A binder at this site has to reconcile opposite charges with exposed hydrocarbon. The target, a bacterial antibiotic biosynthesis monooxygenase, presents a largely helical surface with acidic side chains in one region, arginines in another, and nonpolar residues between them and on a neighbouring strand. The binder is a nanobody. All structures here are computed, and each effect comes from comparing predicted complexes, with nothing measured.

Target sequence: MFVIAGTIAVDPSKRAQAVEPAAEMMRETRKEPGNLDYAFSLDMGEPGTIRVFEQWESQEALDLHFASPHMARFRETLGELGITGMNMQRYEIESVGPLF

Starting nanobody: QVQLVESGGGLVQAGGSLRLSCAASGRTFSVDMYGWFRQAPGKERDIVAAINVKTDKAYYADSVKGRFTISRDNAKNTVYLQMNSLKPEDTAVYYCNAFVLQWSPDLKLDSWGQGTQVTVSS

Predicted starting complex, target first:
């Protein structure tokens, strides 16, 4: 089990165009076996930054995700928007539980 | 960039076999996954099979499991799709795809071939 988290930078003037494609991507990804969480969020302090948080059961689930039709459509959308940066990191998780 | 050229499509009778090839060139060392997709008339492009370049693990759509096999020849930078027990519903344009996880300004996340037609007659 692991987390993927990071940022996608877009031109702030094109941010609105990303909203529905990102929402579709979230809806389709959350149906995938082995997806535990999948979120795109607009950064409230950085207008061109989209925050990404993902939680996956296994590498096999992630590989199927990268091969999915909705992932291919979303990557095409990112290409059309002209992303200006992307920084994604993998976090290996020892345990998950309530904060308190 | 990664360039992809598909070949091996054609007309075949139901129950027959075809082998598709996808020759990759350019920055192929950057590719993380290869895939085969297909698009039937009036339908969206759908995943058929994918292979992880690092692990060589293959993944298949349920509709083709047990009939289709994806494989690679690293020395030739070529990806194959062996299609057996073909059905009329397999009729589509088949596209090779190369996916790169690590974004950069001069490298697209996806590269696509032009496609090769597969027609399965009953």

Numbering runs sequentially along each chain, without an antibody scheme. At the start, the binder's Met33 in CDR1 and Asn52 and Tyr59 in CDR2 gather around the target's Asp63. From CDR3, Phe99 and Leu101 meet target Phe66, Asp110 pairs with target Arg75, and Trp103 lies along target residues Ile83 to Met86. Every change is made in the binder, on the parent, meaning the best design so far.

The first variant changes phenylalanine 99 to aspartate, and predicted target engagement falls relative to the parent. The CDR3 ring rests against the target's Phe66 and Arg75, whereas the variant cannot be placed reliably. A carboxylate might suit an arginine, but it probably cannot replace the nonpolar surface here.

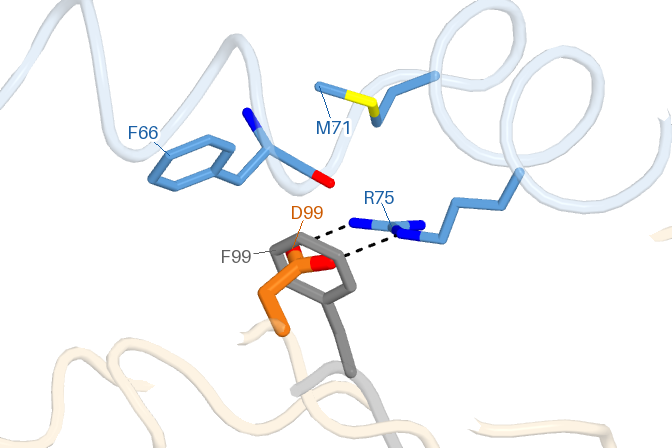
Phenylalanine 99 to aspartate near target Phe66 and Arg75, with the old side chain gray, the new one orange and target residues blue. Dashes in these pictures mark polar contacts in a single prediction; the discussion ignores those that don't recur across predictions.

The binder with asparagine 97 changed to leucine is predicted to roughly match the parent. Asn97 only grazes the target's Arg75, and leucine makes no persistent contact. Elsewhere, binder Asn52 settles against target Asp63 while binder Phe99 loses touch with Arg75. These shifts may offset each other, and the parent stays.

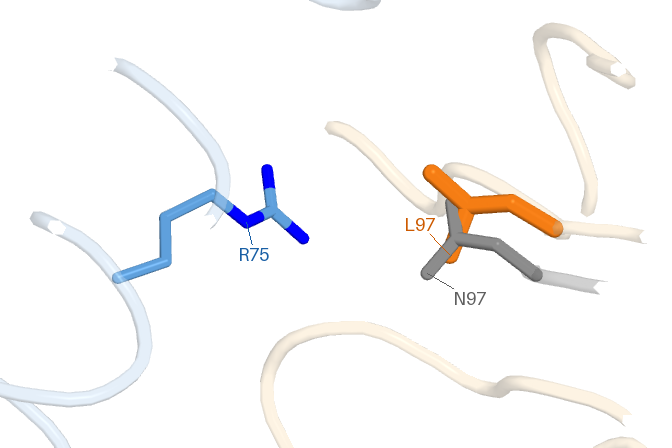
Asparagine 97 to leucine beside target Arg75.

After tyrosine 59 is changed to arginine, modelled binding improves. Tyrosine lies against the target's Glu60, Asp63 and Leu64 and hydrogen bonds to Asp63. Arginine keeps all these neighbours and turns the hydrogen bond into a salt bridge, which plausibly suits this acidic stretch of helix. Binder Met33 also gains contact with target Phe66, and binder Phe99 with target Ala67. This variant becomes the parent.

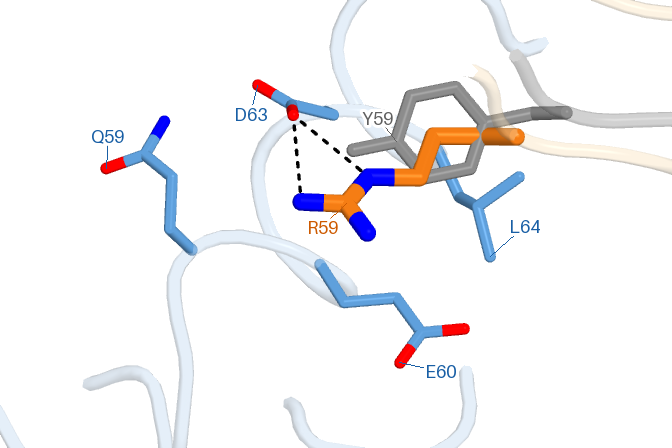
Tyrosine 59 to arginine among target Gln59, Glu60, Asp63 and Leu64.

Changing phenylalanine 99 to tryptophan sharply reduces predicted engagement. In the parent, the ring touches the target's Phe66, Ala67 and Arg75, but with the larger indole no dependable binding arrangement emerges. Being nonpolar is apparently not enough, and the space may be too tight for extra bulk.

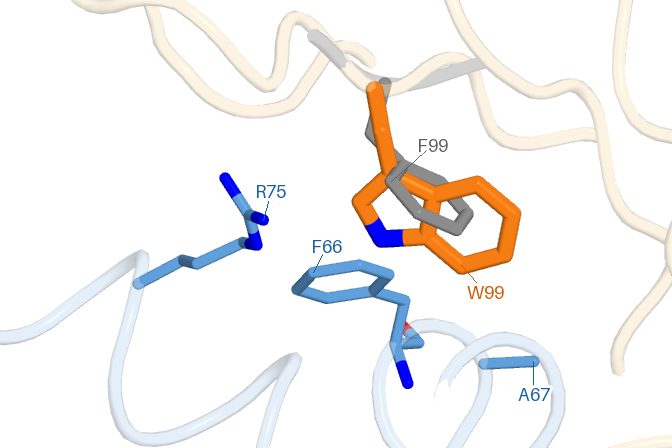
Phenylalanine 99 to tryptophan near target Phe66, Ala67 and Arg75.

With asparagine 52 changed to glycine, the binder is expected to fall far short of the parent. Asn52 only brushes the target's Asp63 in this parent, yet without it the placement of the binder becomes uncertain. So light a contact does not explain the loss, though glycine may loosen CDR2.

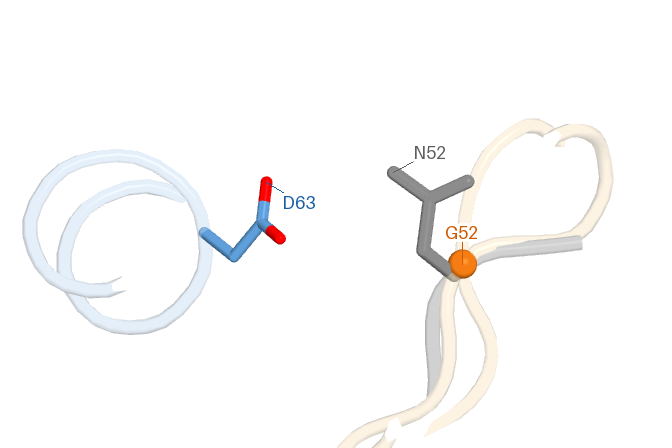
Asparagine 52 to glycine beside target Asp63.

Computed binding strengthens when leucine 109 is changed to phenylalanine. Leucine reaches only the target's Arg75. The ring keeps that contact and extends to target Ile83 and Met86, nonpolar residues that binder Trp103 also touches. Covering more of this hydrophobic patch is the likely benefit, and Phe109 joins Arg59 in the new parent.

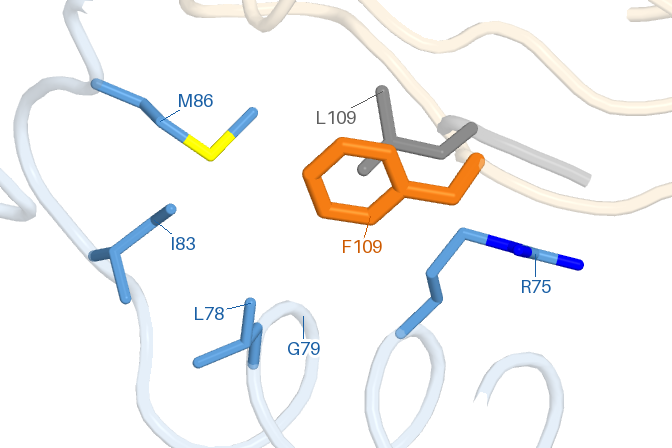
Leucine 109 to phenylalanine among target Arg75, Leu78, Ile83 and Met86.

The effect of changing methionine 33 to lysine is a large drop in predicted engagement. Methionine spans the target's Asp63 and Phe66, while the lysine variant has no trustworthy position on the target. Despite the nearby acid, a charged amine is probably costly to bury next to an aromatic ring.

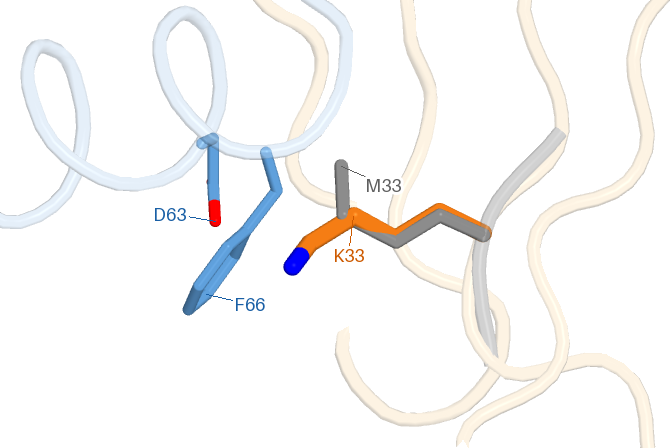
Methionine 33 to lysine near target Asp63 and Phe66, with the variant laid onto the earlier design's pose.

The variant with leucine 101 changed to proline is predicted to do much worse than the parent. Leucine leans on the target's Phe66, and with proline the complex is no longer well defined. Proline has less reach and restricts the backbone, and either could disturb how CDR3 meets that ring.

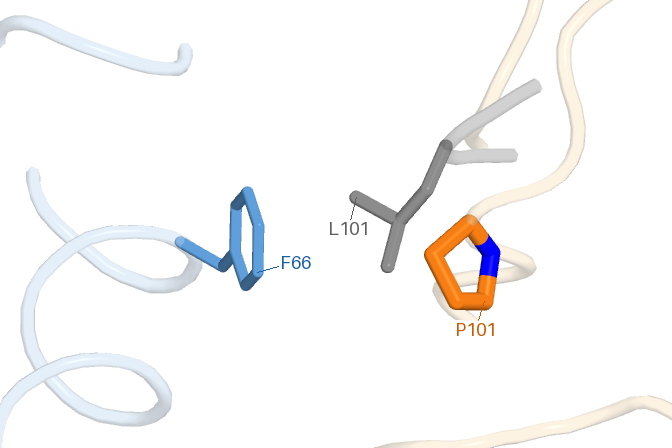
Leucine 101 to proline beside target Phe66.

Following the change of aspartate 110 to tyrosine, modelled binding deteriorates. Aspartate sits against the target's Arg75 and forms a salt bridge with it. Tyrosine gives up both interactions and contacts target Ala72 instead, while binder Phe99 loses target Ala67. The new contact seems poor compensation for the charge pair.

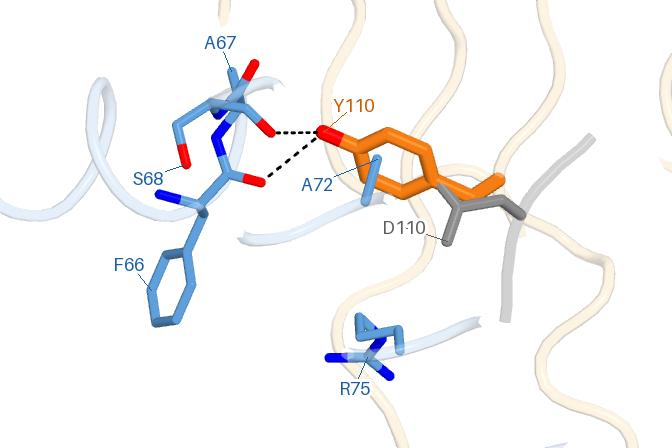
Aspartate 110 to tyrosine near target Phe66, Ala72 and Arg75.

Changing asparagine 97 to glutamine lowers predicted engagement. A glancing contact with the target's Arg75 gives way to an equally faint one with Ala72. The contacts do not account for the decline, although the longer amide may fit less comfortably.

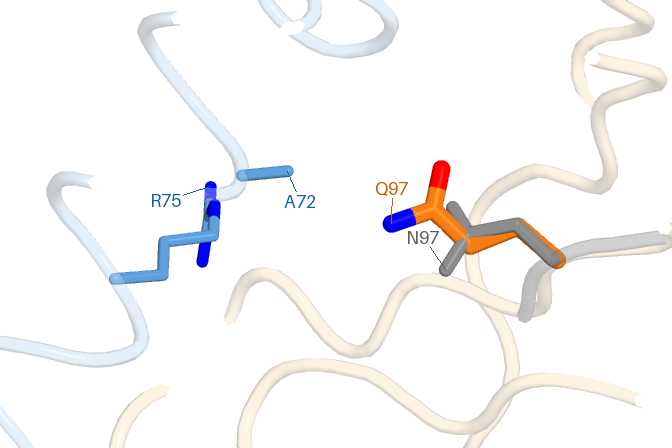
Asparagine 97 to glutamine near target Ala72 and Arg75.

The binder with alanine 50 changed to phenylalanine underperforms the parent in the prediction. Alanine scarcely reaches the target's Ala67, whereas the ring presses against Asp63, Leu64 and Ala67. However, binder Arg59 loses its contacts with Asp63 and Leu64, and its salt bridge moves from Asp63 to target Glu60. The ring appears to gain its contacts by displacing a more useful neighbour.

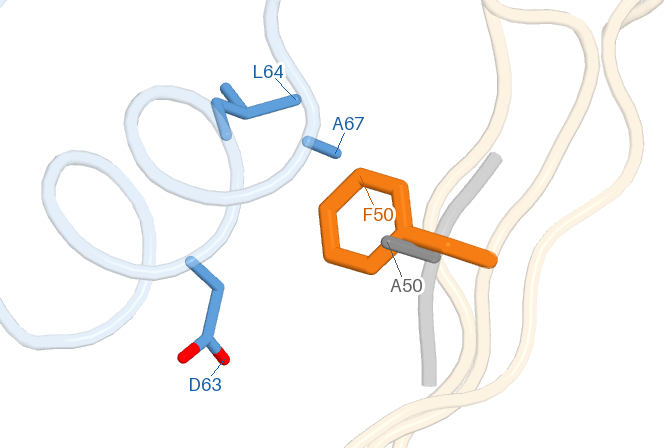
Alanine 50 to phenylalanine against target Asp63, Leu64 and Ala67.

Computed binding weakens greatly once aspartate 110 is changed to threonine. The parent's salt bridge to target Arg75 is unavailable to a neutral side chain, and the variant finds no convincing fit. As with tyrosine, the missing charge is a likely contributor.

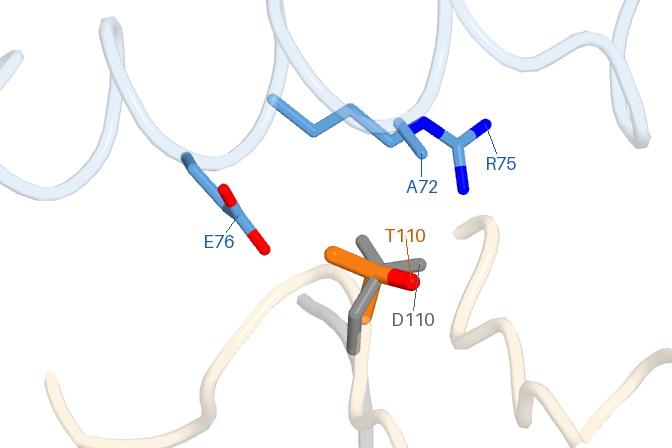
Aspartate 110 to threonine near target Ala72, Arg75 and Glu76.

Changing aspartate 110 to glutamate cuts predicted engagement steeply. The negative charge remains, yet the parent's close pairing with target Arg75 gives way to an uncertain complex. Charge alone therefore seems insufficient. Taken with tyrosine and threonine, this suggests that the position needs a carboxylate held at aspartate's shorter reach.

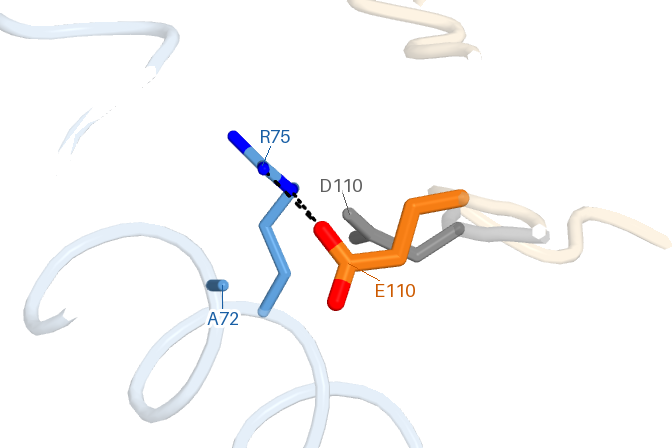
Aspartate 110 to glutamate near target Ala72 and Arg75.

With leucine 101 changed to asparagine, the binder is expected to trail the parent by a wide margin. Leucine's contact with target Phe66 is replaced by no interface that can be read with confidence. Asparagine is similar in shape but polar, so this result and the proline one together point to a need for a projecting nonpolar side chain.

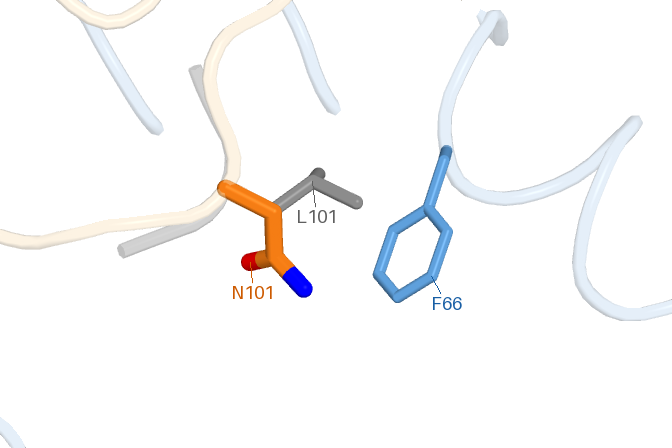
Leucine 101 to asparagine beside target Phe66.

When phenylalanine 99 is changed to aspartate again, now alongside Arg59 and Phe109, modelled binding deteriorates severely. The parent's ring touches target Phe66, Ala67 and Arg75, and the variant once more cannot be placed reliably. The gains elsewhere do not appear to make a charge tolerable here.

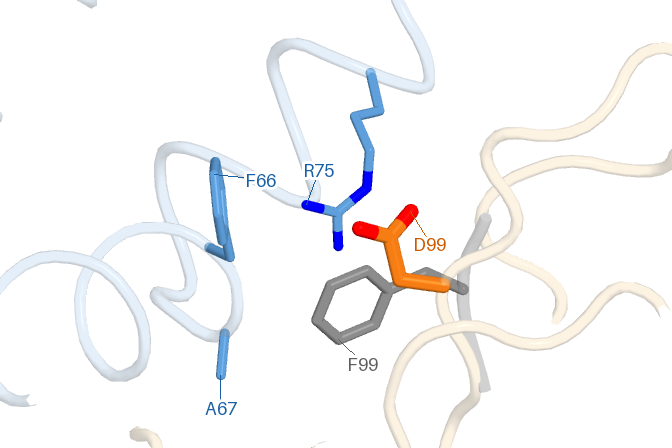
Phenylalanine 99 to aspartate near target Phe66, Ala67 and Arg75, with the variant laid onto the earlier design's pose.

Changing arginine 59 to lysine greatly diminishes predicted engagement. Arginine lies along the target's Glu60, Asp63 and Leu64 and pairs with Asp63, while lysine leaves the binding geometry unresolved. Since neutral tyrosine also supports a defined interface, positive charge cannot be the whole requirement. Both tyrosine and arginine offer a flat group that donates hydrogen bonds, which may be what lysine lacks.

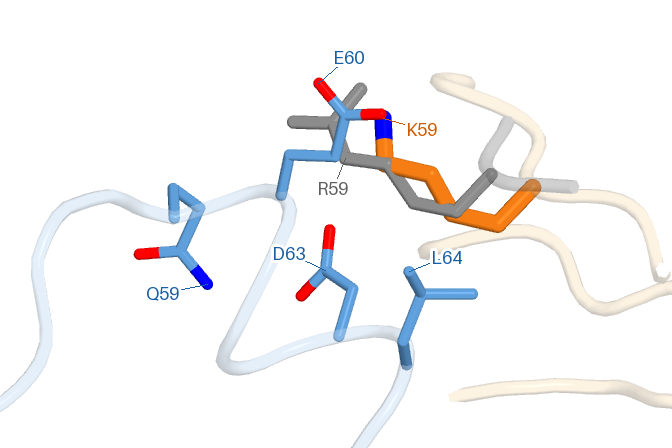
Arginine 59 to lysine among target Gln59, Glu60, Asp63 and Leu64.

The variant with valine 100 changed to aspartate is predicted to bind less well than the parent. Valine makes only marginal contact with the target's Arg75, and aspartate forms no lasting contact at all. The added charge finds no partner on the target, and the cost may lie in the shape of CDR3.

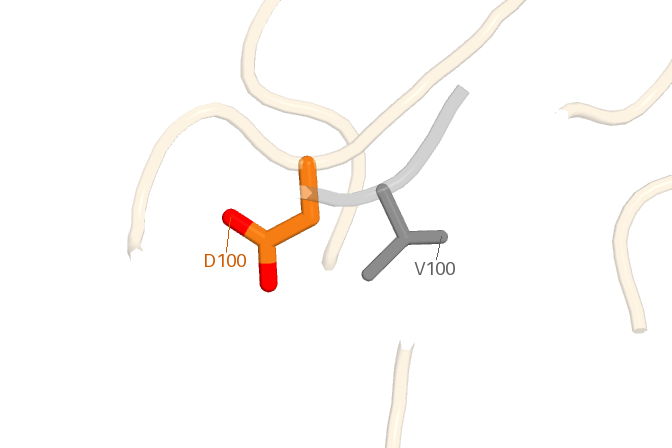
Valine 100 to aspartate, with no target residue close enough to be drawn.

After asparagine 97 is changed to lysine, computed binding falls off sharply. Asparagine just skims the target's Arg75, and the lysine variant has no credible placement. Repulsion from that arginine is plausible. Because leucine is tolerated and glutamine is unfavourable, length may matter as well as charge.

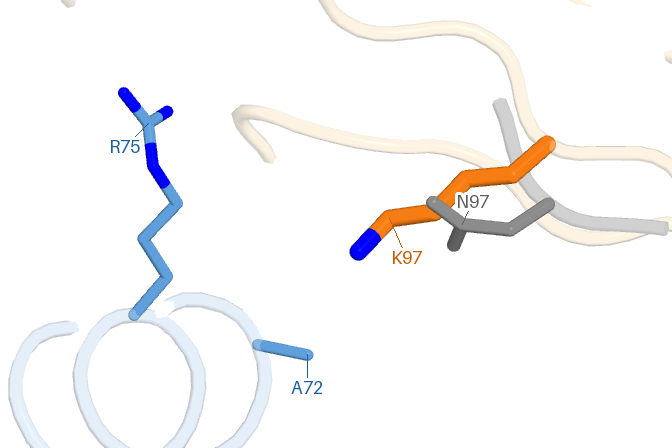
Asparagine 97 to lysine near target Ala72 and Arg75.

Changing phenylalanine 99 to isoleucine greatly improves predicted engagement. The ring touches the target's Phe66, Ala67 and Arg75, while isoleucine keeps only Arg75, so the direct contacts do not explain the gain. A compact nonpolar side chain may let the surrounding residues seat better, which would fit the losses with both bulky tryptophan and charged aspartate. Ile99 is carried forward.

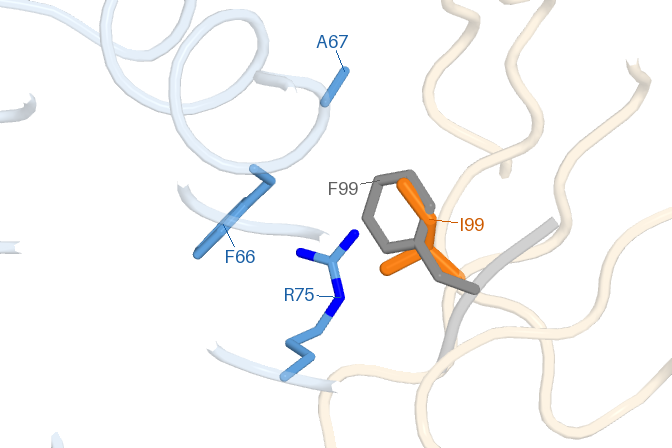
Phenylalanine 99 to isoleucine near target Phe66, Ala67 and Arg75.

That variant is the best design overall. It combines tyrosine 59 to arginine, leucine 109 to phenylalanine and phenylalanine 99 to isoleucine, and its predicted binding is far better than that of the start, with a confidently modelled interface.

Final nanobody: QVQLVESGGGLVQAGGSLRLSCAASGRTFSVDMYGWFRQAPGKERDIVAAINVKTDKARYADSVKGRFTISRDNAKNTVYLQMNSLKPEDTAVYYCNAIVLQWSPDLKFDSWGQGTQVTVSS

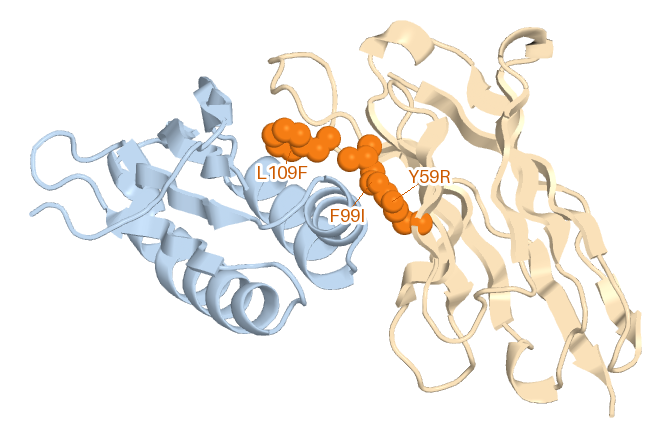
The whole final complex, with the target pale blue, the binder pale orange and the side chains that differ from the start as orange spheres.

For this target, the predictions favor a binder that meets each charged region with a precisely shaped partner. At the target's Asp63, they favor arginine at binder position 59, supported by Asn52, which hydrogen bonds to that acid in the final model. At the target's Arg75, they favor aspartate at binder position 110. Even lysine at 59 and glutamate at 110, which preserve the charges, are poor substitutes.

The rest of the favored surface is mostly nonpolar. Binder Met33 and Leu101 cover target Phe66, position 99 prefers compact isoleucine, and Phe109 spans target Arg75, Leu78, Ile83 and Met86. Binder Trp103 on the neighbouring strand, Phe37 and Ile47 against target residues Ala67 to Pro69, and the salt bridge from Glu44 to target Arg73 complete the interface, though no variant tests them.

The predictions argue against the charges tried at binder positions 33, 97, 99 and 100, against glutamine at 97, glycine at 52 and proline or asparagine at 101, and against tryptophan at 99 or phenylalanine at 50. Added bulk is favored where it reaches nonpolar target surface without displacing an existing charge pair.